The target was a glutaredoxin from Pseudomonadota.

Target sequence: MKPVTLYSTSHCPYCVNAKSLLARKGVTPNEIDVGSSPQALAQMMERTRRRTVPQIYIGELHVGGFDDLAALERRGELDGLLQG

Starting minibinder sequence: GPNPPLTLIRLTVVNKSDFEVIVFVRPPGRKVLARETADANSTQTFEFEAPKDVKLEDLEALLLLSGGDLSGVRVRLERVDQ

The predicted pose of the binder on its target:
């Protein structure tokens, strides 16, 4: 299983949805809370050039947010990306 | 506690998005002076203290949304002379 990184906040319904989808795949992401850490937020913005959560990486692949993750699942592509 | 001299800074957040926005205000390379949350579809004003040696033009406002995009969010910082 490739490592999964999830940038998140505590007030984030789409972050909950992303974690639920990943949990159904047996994946617990490495969560980075950017709502409580301006340093973590700055790192996310530099890495992704985005200012919204969730932001999801599978290994080095920037998937995007929940909608992007869900689209990979609907297309049957998510399992292969997680397995590597 | 003892932190003279201080100045008051006003942060105005116009949030025309459907999402809460978290705003961090900090001088470059220093600790956060304010962390404020503005409601969706609101205009809110916050005031916070800062050391007087903080230059207003050097302050960064880092914005974070839990969805959508930042096109509907505007922030303004101003010093409040007392």
């Amino acid at each position: 299983m490739k490592p999964v990184t999830l940038y998140s906040t505590s007030h984030c319904p789409y972050c909950v949805n992303a974690k639920s989808l990943l949990a159904r795949k047996g994946v617990t992401p490495n969560e980075i809370d950017v709502g409580s850490s301006p340093q973590a937020l700055a790192q996310m913005m530099e890495r992704t050039r985005r200012r919204t959560v969730p932001q999801i990486y599978i290994g080095e692949l920037h998937v995007g947010g929940f909608d992007d993750l869900a689209a990979l699942e609907r297309r049957g592509e998510l399992d292969g990306l997680l397995q590597g | 506690g003892p932190n003279p001299p201080l100045t008051l800074i006003r942060l105005t957040v116009v949030n025309k998005s459907d999402f809460e926005v978290i705003v961090f205000v900090r001088p470059p390379g220093r600790k956060v002076l304010a962390r404020e949350t503005a409601d969706a579809n609101s205009t809110q004003t916050f005031e916070f203290e800062a050391p007087k040696d903080v230059k207003l033009e050097d302050l960064e406002a880092l914005l974070l949304l839990s969805g959508g995009d930042l096109s509907g969010v505007r922030v303004r910082l101003e010093r409040v002379d007392q």

All structures and effects on binding described here were computed rather than measured, and are best read as plausible guesses.

The first design carried L64A, in strand 5 of the binder, and was predicted to bind about as well as the starting sequence. Neither version could be placed reliably on the target, so there were no dependable contacts to show what trimming leucine to a methyl group had changed. The starting sequence remained the working design.

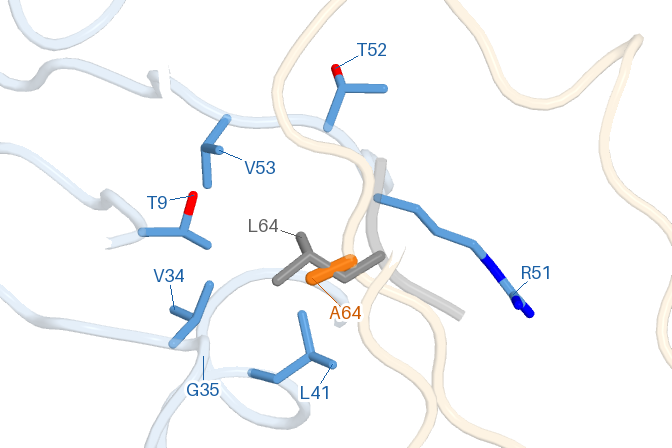
L64A, with the old side chain in gray, the new one in orange and target residues, including Val34, Leu41 and Thr52, in blue. The close-ups each come from a single predicted structure, whose polar contacts are dashed; the text goes by what most predictions agree on, which may be fewer bonds.

Pairing V32Y in a loop with L64Q in strand 5 was expected to reduce affinity. One mutation added a large aromatic ring, and the other exchanged a hydrocarbon side chain for a polar amide. With the binding mode still uncertain, the loss could not be assigned to either, and both were dropped.

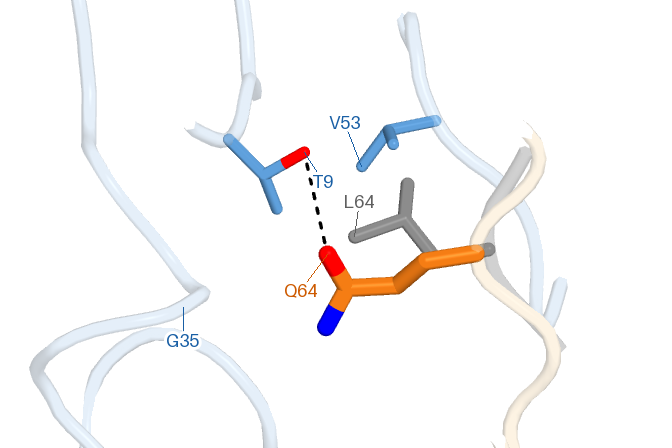
L64Q near target Thr9, Gly35 and Val53, with the old binder laid onto the new pose.

L64I left predicted binding essentially unchanged. Isoleucine kept the size and hydrophobicity of leucine while moving the branch closer to the backbone, but the binder still found no well-defined position on the target. The working design retained Leu64.

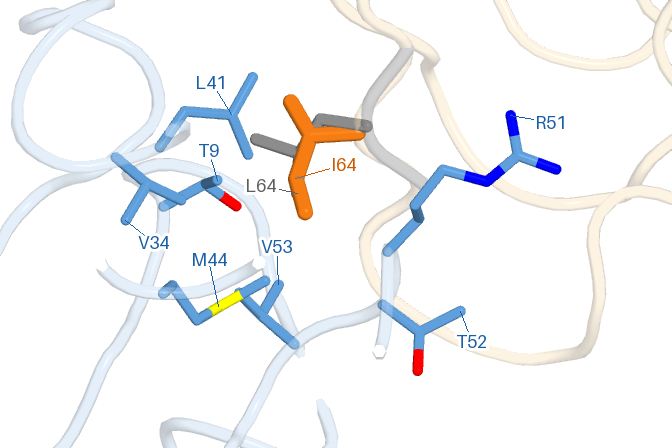
L64I among target residues including Val34, Leu41, Met44 and Thr52.

A design with F24K, in strand 2, was predicted to bind more weakly. A flat, nonpolar ring had given way to a flexible, positively charged chain. Losing hydrophobic surface may have mattered, although neither complex was certain enough to show it, and the mutation was discarded.

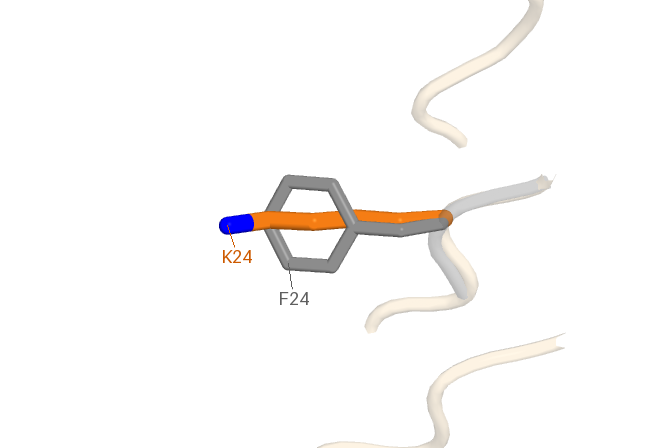
F24K, with the old binder superimposed on the new pose and no target residue close enough to draw.

L65P, in strand 5, was predicted to weaken binding. Proline lacks a backbone amide hydrogen and fits poorly within most strands, so it may have disturbed the local structure. No trustworthy contacts were available to check that idea. The binder kept Leu65.

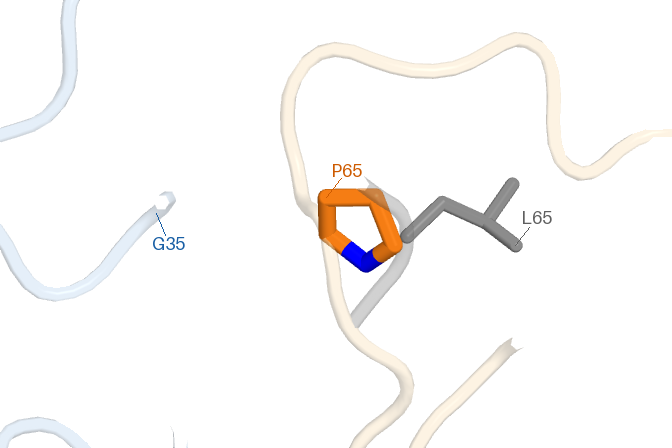
L65P near target Gly35, with the old binder laid onto the new pose.

Together, T7S in strand 1 and A61V in strand 5 made no appreciable difference to expected affinity. The pair removed a branched side chain from one strand and added one to another, leaving the binder's placement unresolved. Neither was carried forward.

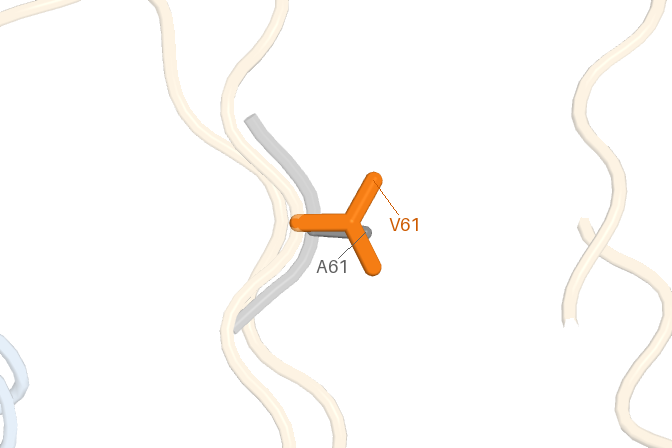
A61V, with no target residue near enough to be shown.

The combination of R35D in strand 3 and G67S in a loop was predicted to weaken binding. The first mutation reversed a charge, while the second restricted a flexible piece of backbone. Either could have been responsible, and the uncertain structures did not distinguish them. The working design stayed as it was.

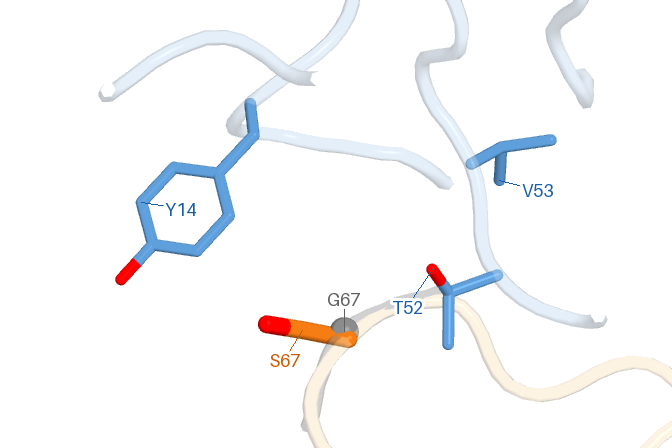
G67S beside target Tyr14, Thr52 and Val53.

With L62V, in strand 5, predicted affinity stayed about level. Valine is shorter than leucine and well suited to strands, but the exchange produced no clear binding mode and was not kept.

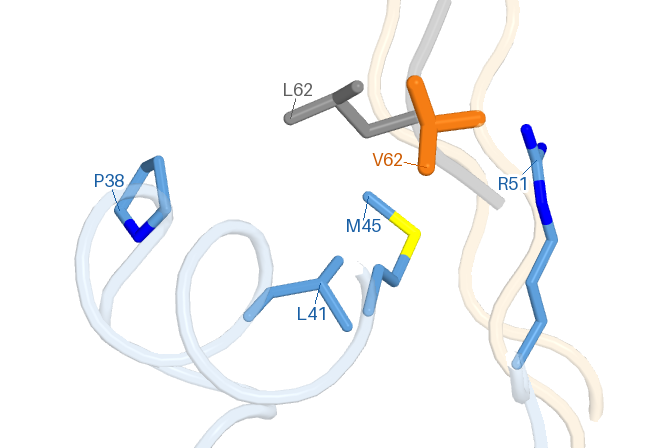
L62V with target Pro38, Leu41, Met45 and Arg51.

The design carrying L63A in strand 5 and E78A in strand 6 was predicted to bind more tightly. The binder now took up a defined position on the target, although neither alanine contributed much contact: Ala63 only grazed target Arg51, and Ala78 had no consistent partner. Removing the bulky leucine may have let strand 5 settle against the target, or removing the glutamate may have helped indirectly through charge or folding. Because the mutations came together, neither could be credited alone. Both entered the working design.

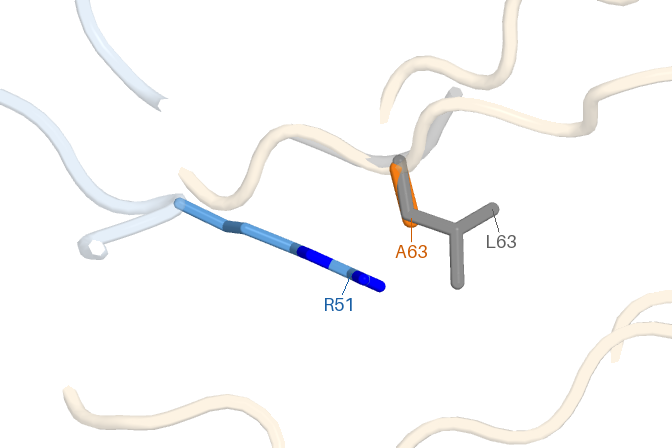
L63A next to target Arg51.

On this new background, L64W was expected to reduce affinity sharply. Binder Leu64 had nestled against target Val34, Leu41 and Thr52, a largely nonpolar patch suited to an aliphatic side chain. With tryptophan there, the binder lost its defined placement, which suggested that the rigid indole was too large for the space. The mutation was rejected.

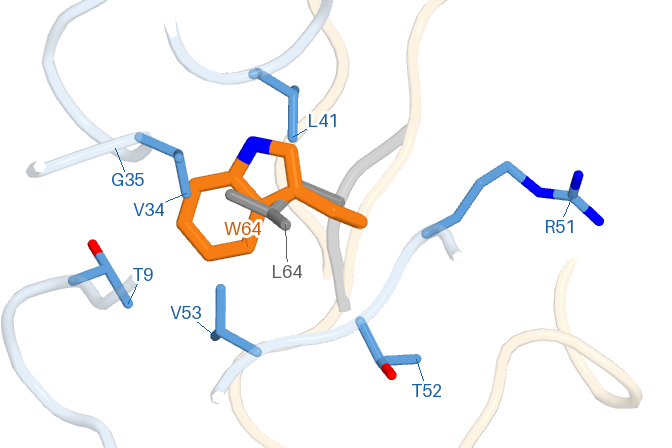
L64W among target residues including Val34, Leu41, Thr52 and Val53.

F24M was predicted to weaken binding greatly. In the working design, the ring of Phe24 had rested against target Gly35 in a loop and against Pro38 and Leu41 in the adjoining helix. The methionine version gave no reliable complex. Since methionine is also hydrophobic, the result implied that this surface needed the breadth and rigidity of the ring as well as its nonpolar character. Phe24 was retained.

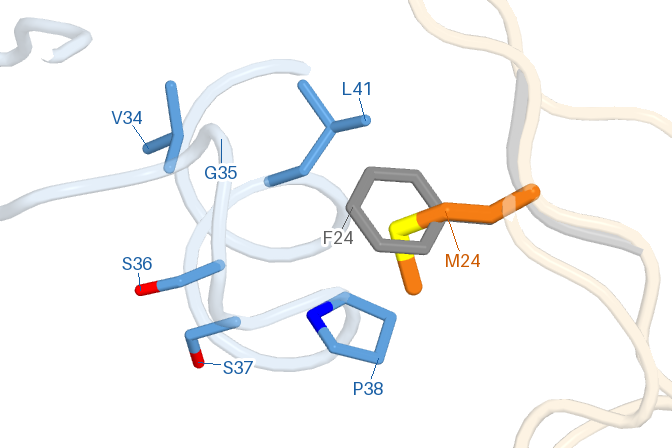
F24M laid onto the earlier design's pose, with target residues including Gly35, Pro38 and Leu41.

Introducing F19H into a binder loop lowered the expected affinity. Phe19 had lain against target Tyr14, one aromatic side chain meeting another, and after the mutation the binding mode became uncertain. The smaller, more polar histidine ring was probably a poorer partner for the tyrosine, and it was not adopted.

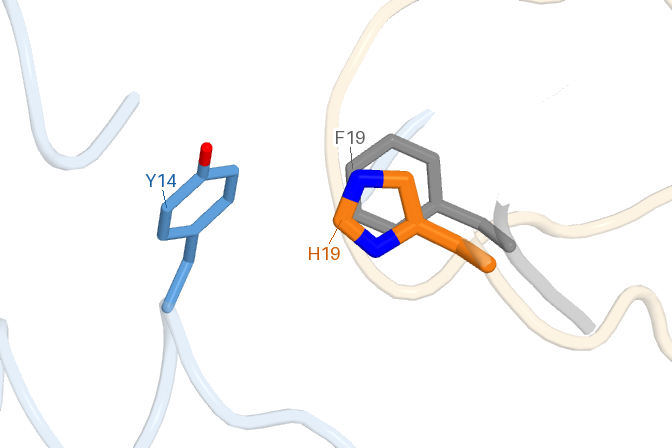
F19H beside target Tyr14.

The S66H design was predicted to bind more weakly. Ser66, in the binder loop after strand 5, had formed a hydrogen bond to the backbone of target His11 and touched target Cys12. With histidine, no dependable arrangement remained. A small hydroxyl can approach a backbone closely, whereas an imidazole probably could not fit there with the same geometry. Serine stayed in the working design.

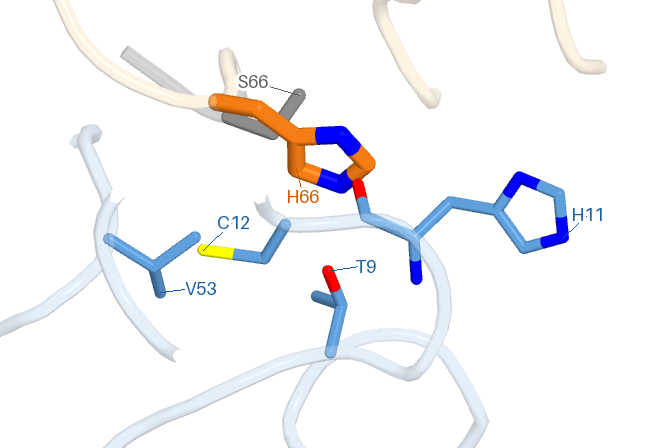
S66H with target Thr9, His11, Cys12 and Val53.

Combining R35T with L64E brought a large drop in predicted affinity. Binder Arg35 had made a hydrogen bond to the backbone of target Gly35, and binder Leu64 had sat against target Val34, Leu41 and Thr52. The double mutant could not be positioned with confidence. Threonine may have been too short to reach that backbone, and glutamate would have brought a charge into a mostly nonpolar patch. Their separate costs were unknown, and both were dropped.

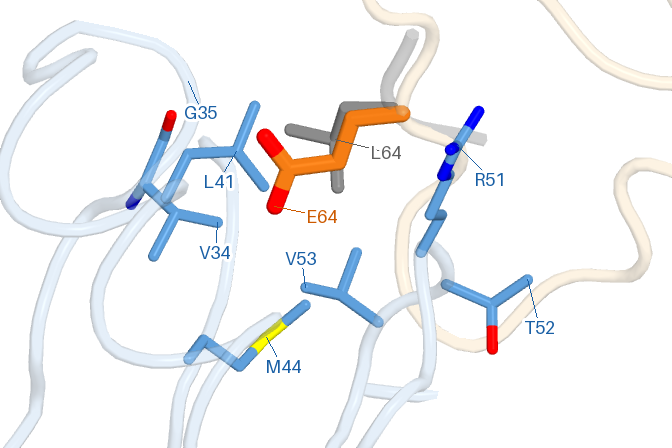
L64E superimposed on the earlier design's pose, with target residues including Val34, Leu41, Met44 and Thr52.

A63G was expected to reduce affinity. Binder Ala63 had made only glancing contact with target Arg51, yet without its methyl group the complex became poorly defined. So slight a contact hardly explained the result. More plausibly, the flexibility of glycine loosened strand 5, which also carried Leu64. The working design kept alanine.

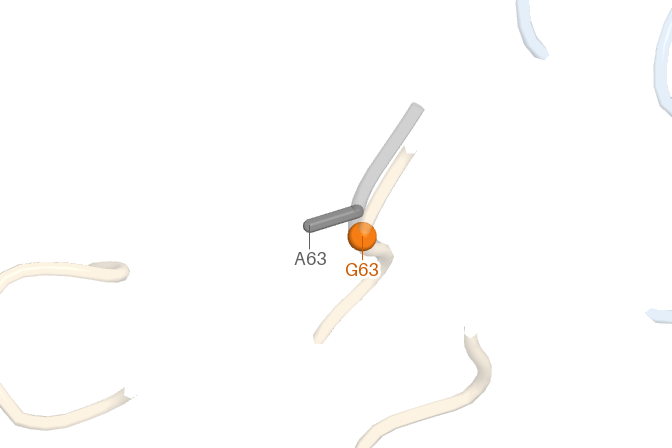
A63G, with no target residue within drawing range.

L64V was predicted to strengthen binding. Leucine had contacted target Val34, Leu41 and Thr52, while valine met Leu41, Thr52 and Val53. Elsewhere, binder Ile22 gained a contact with target Thr9. Valine kept the position nonpolar, and its shorter, strand-favoring side chain may have let the binder sit closer to the target. The earlier alanine and isoleucine designs lacked L63A and E78A, so they offered no direct comparison. L64V joined those two mutations in the working design.

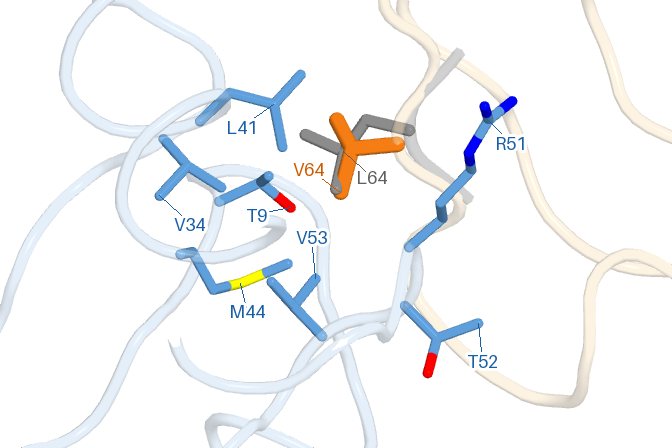
L64V among target residues including Thr9, Leu41, Thr52 and Val53.

L70M, in the loop following strand 5, was expected to enhance affinity greatly. Binder Leu70 had leaned on target Arg51, and methionine preserved that contact while also reaching target Thr52. Binder Ser66 gained a hydrogen bond to target Thr9 as well. The unbranched, flexible methionine probably followed the target's surface more closely, and the new hydrogen bond suggested a small adjustment of the binder loop. The mutation was kept.

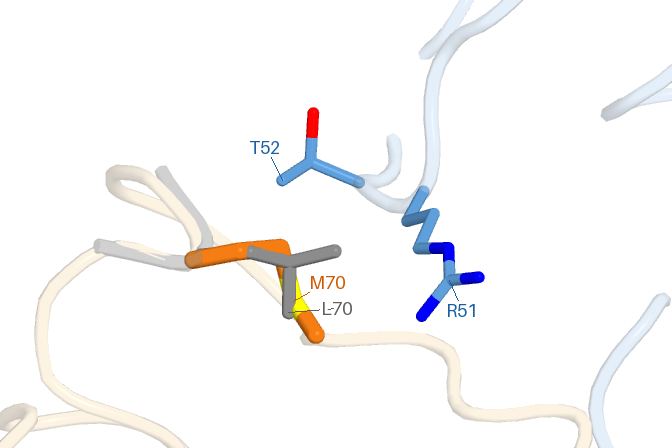
L70M beside target Arg51 and Thr52.

The best design overall carried L63A, L64V, L70M and E78A. It was predicted to bind far more tightly than the starting sequence, through a confidently modelled interface.

Final sequence: GPNPPLTLIRLTVVNKSDFEVIVFVRPPGRKVLARETADANSTQTFEFEAPKDVKLEDLEALAVLSGGDMSGVRVRLARVDQ

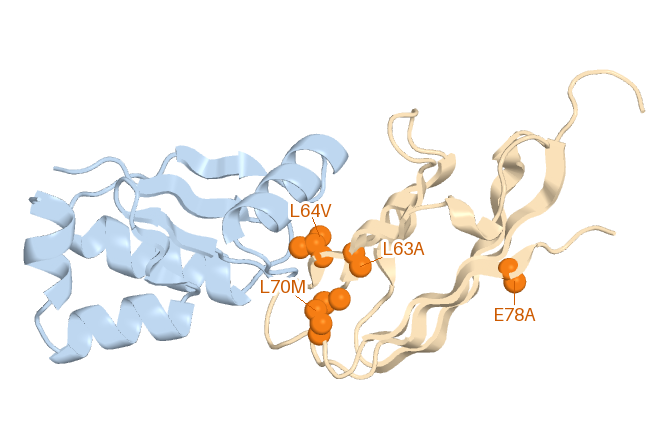
The whole final complex, with the target in pale blue, the binder in pale orange and the side chains that differ from the start as orange spheres.

Taken together, the predictions favored a binder that laid strand 5 and the following loop along the target segment from Arg51 to Val53. In the final complex, binder Leu65 made backbone-to-backbone hydrogen bonds with target Arg51 and Val53 and rested on Thr52, while binder Gly67 paired with the backbone of target Val53. This arrangement argued against proline at binder position 65 and for keeping glycine at 67, although the latter was changed only alongside another mutation. Position 63 did best with alanine: glycine was predicted to be weaker, and the advantage over leucine was seen only together with E78A.

Among side chains, the predictions favored a compact, nonpolar residue at binder position 64, where valine ended up against target Val34, Leu41, Thr52 and Val53. Tryptophan was strongly disfavored there, and glutamine and glutamate each appeared in a double mutant with lower predicted affinity. Binder position 24 preferred phenylalanine to lysine or methionine, its ring covering target Gly35 through Pro38 and Leu41. Position 19 preferred phenylalanine to histidine against target Tyr14. Position 66 suited a small hydroxyl, able to bond with target Thr9 and the His11 backbone, better than a bulky ring. At position 70, a flexible methionine spanning target Arg51 and Thr52 was strongly favored over leucine.

Other contacts completed the modelled interface, with less evidence about their ideal side chains: binder Glu20 on target His11, binder Ile22 on target Thr9 and Gly35, binder Val32 on target Pro38, binder Leu62 on target Met45, and the hydrogen bond from binder Arg35 to the backbone of target Gly35. Overall, the predictions favored an intact pairing strand flanked by closely fitted nonpolar side chains, with both phenylalanines preserved and no added bulk or charge at the center of the interface.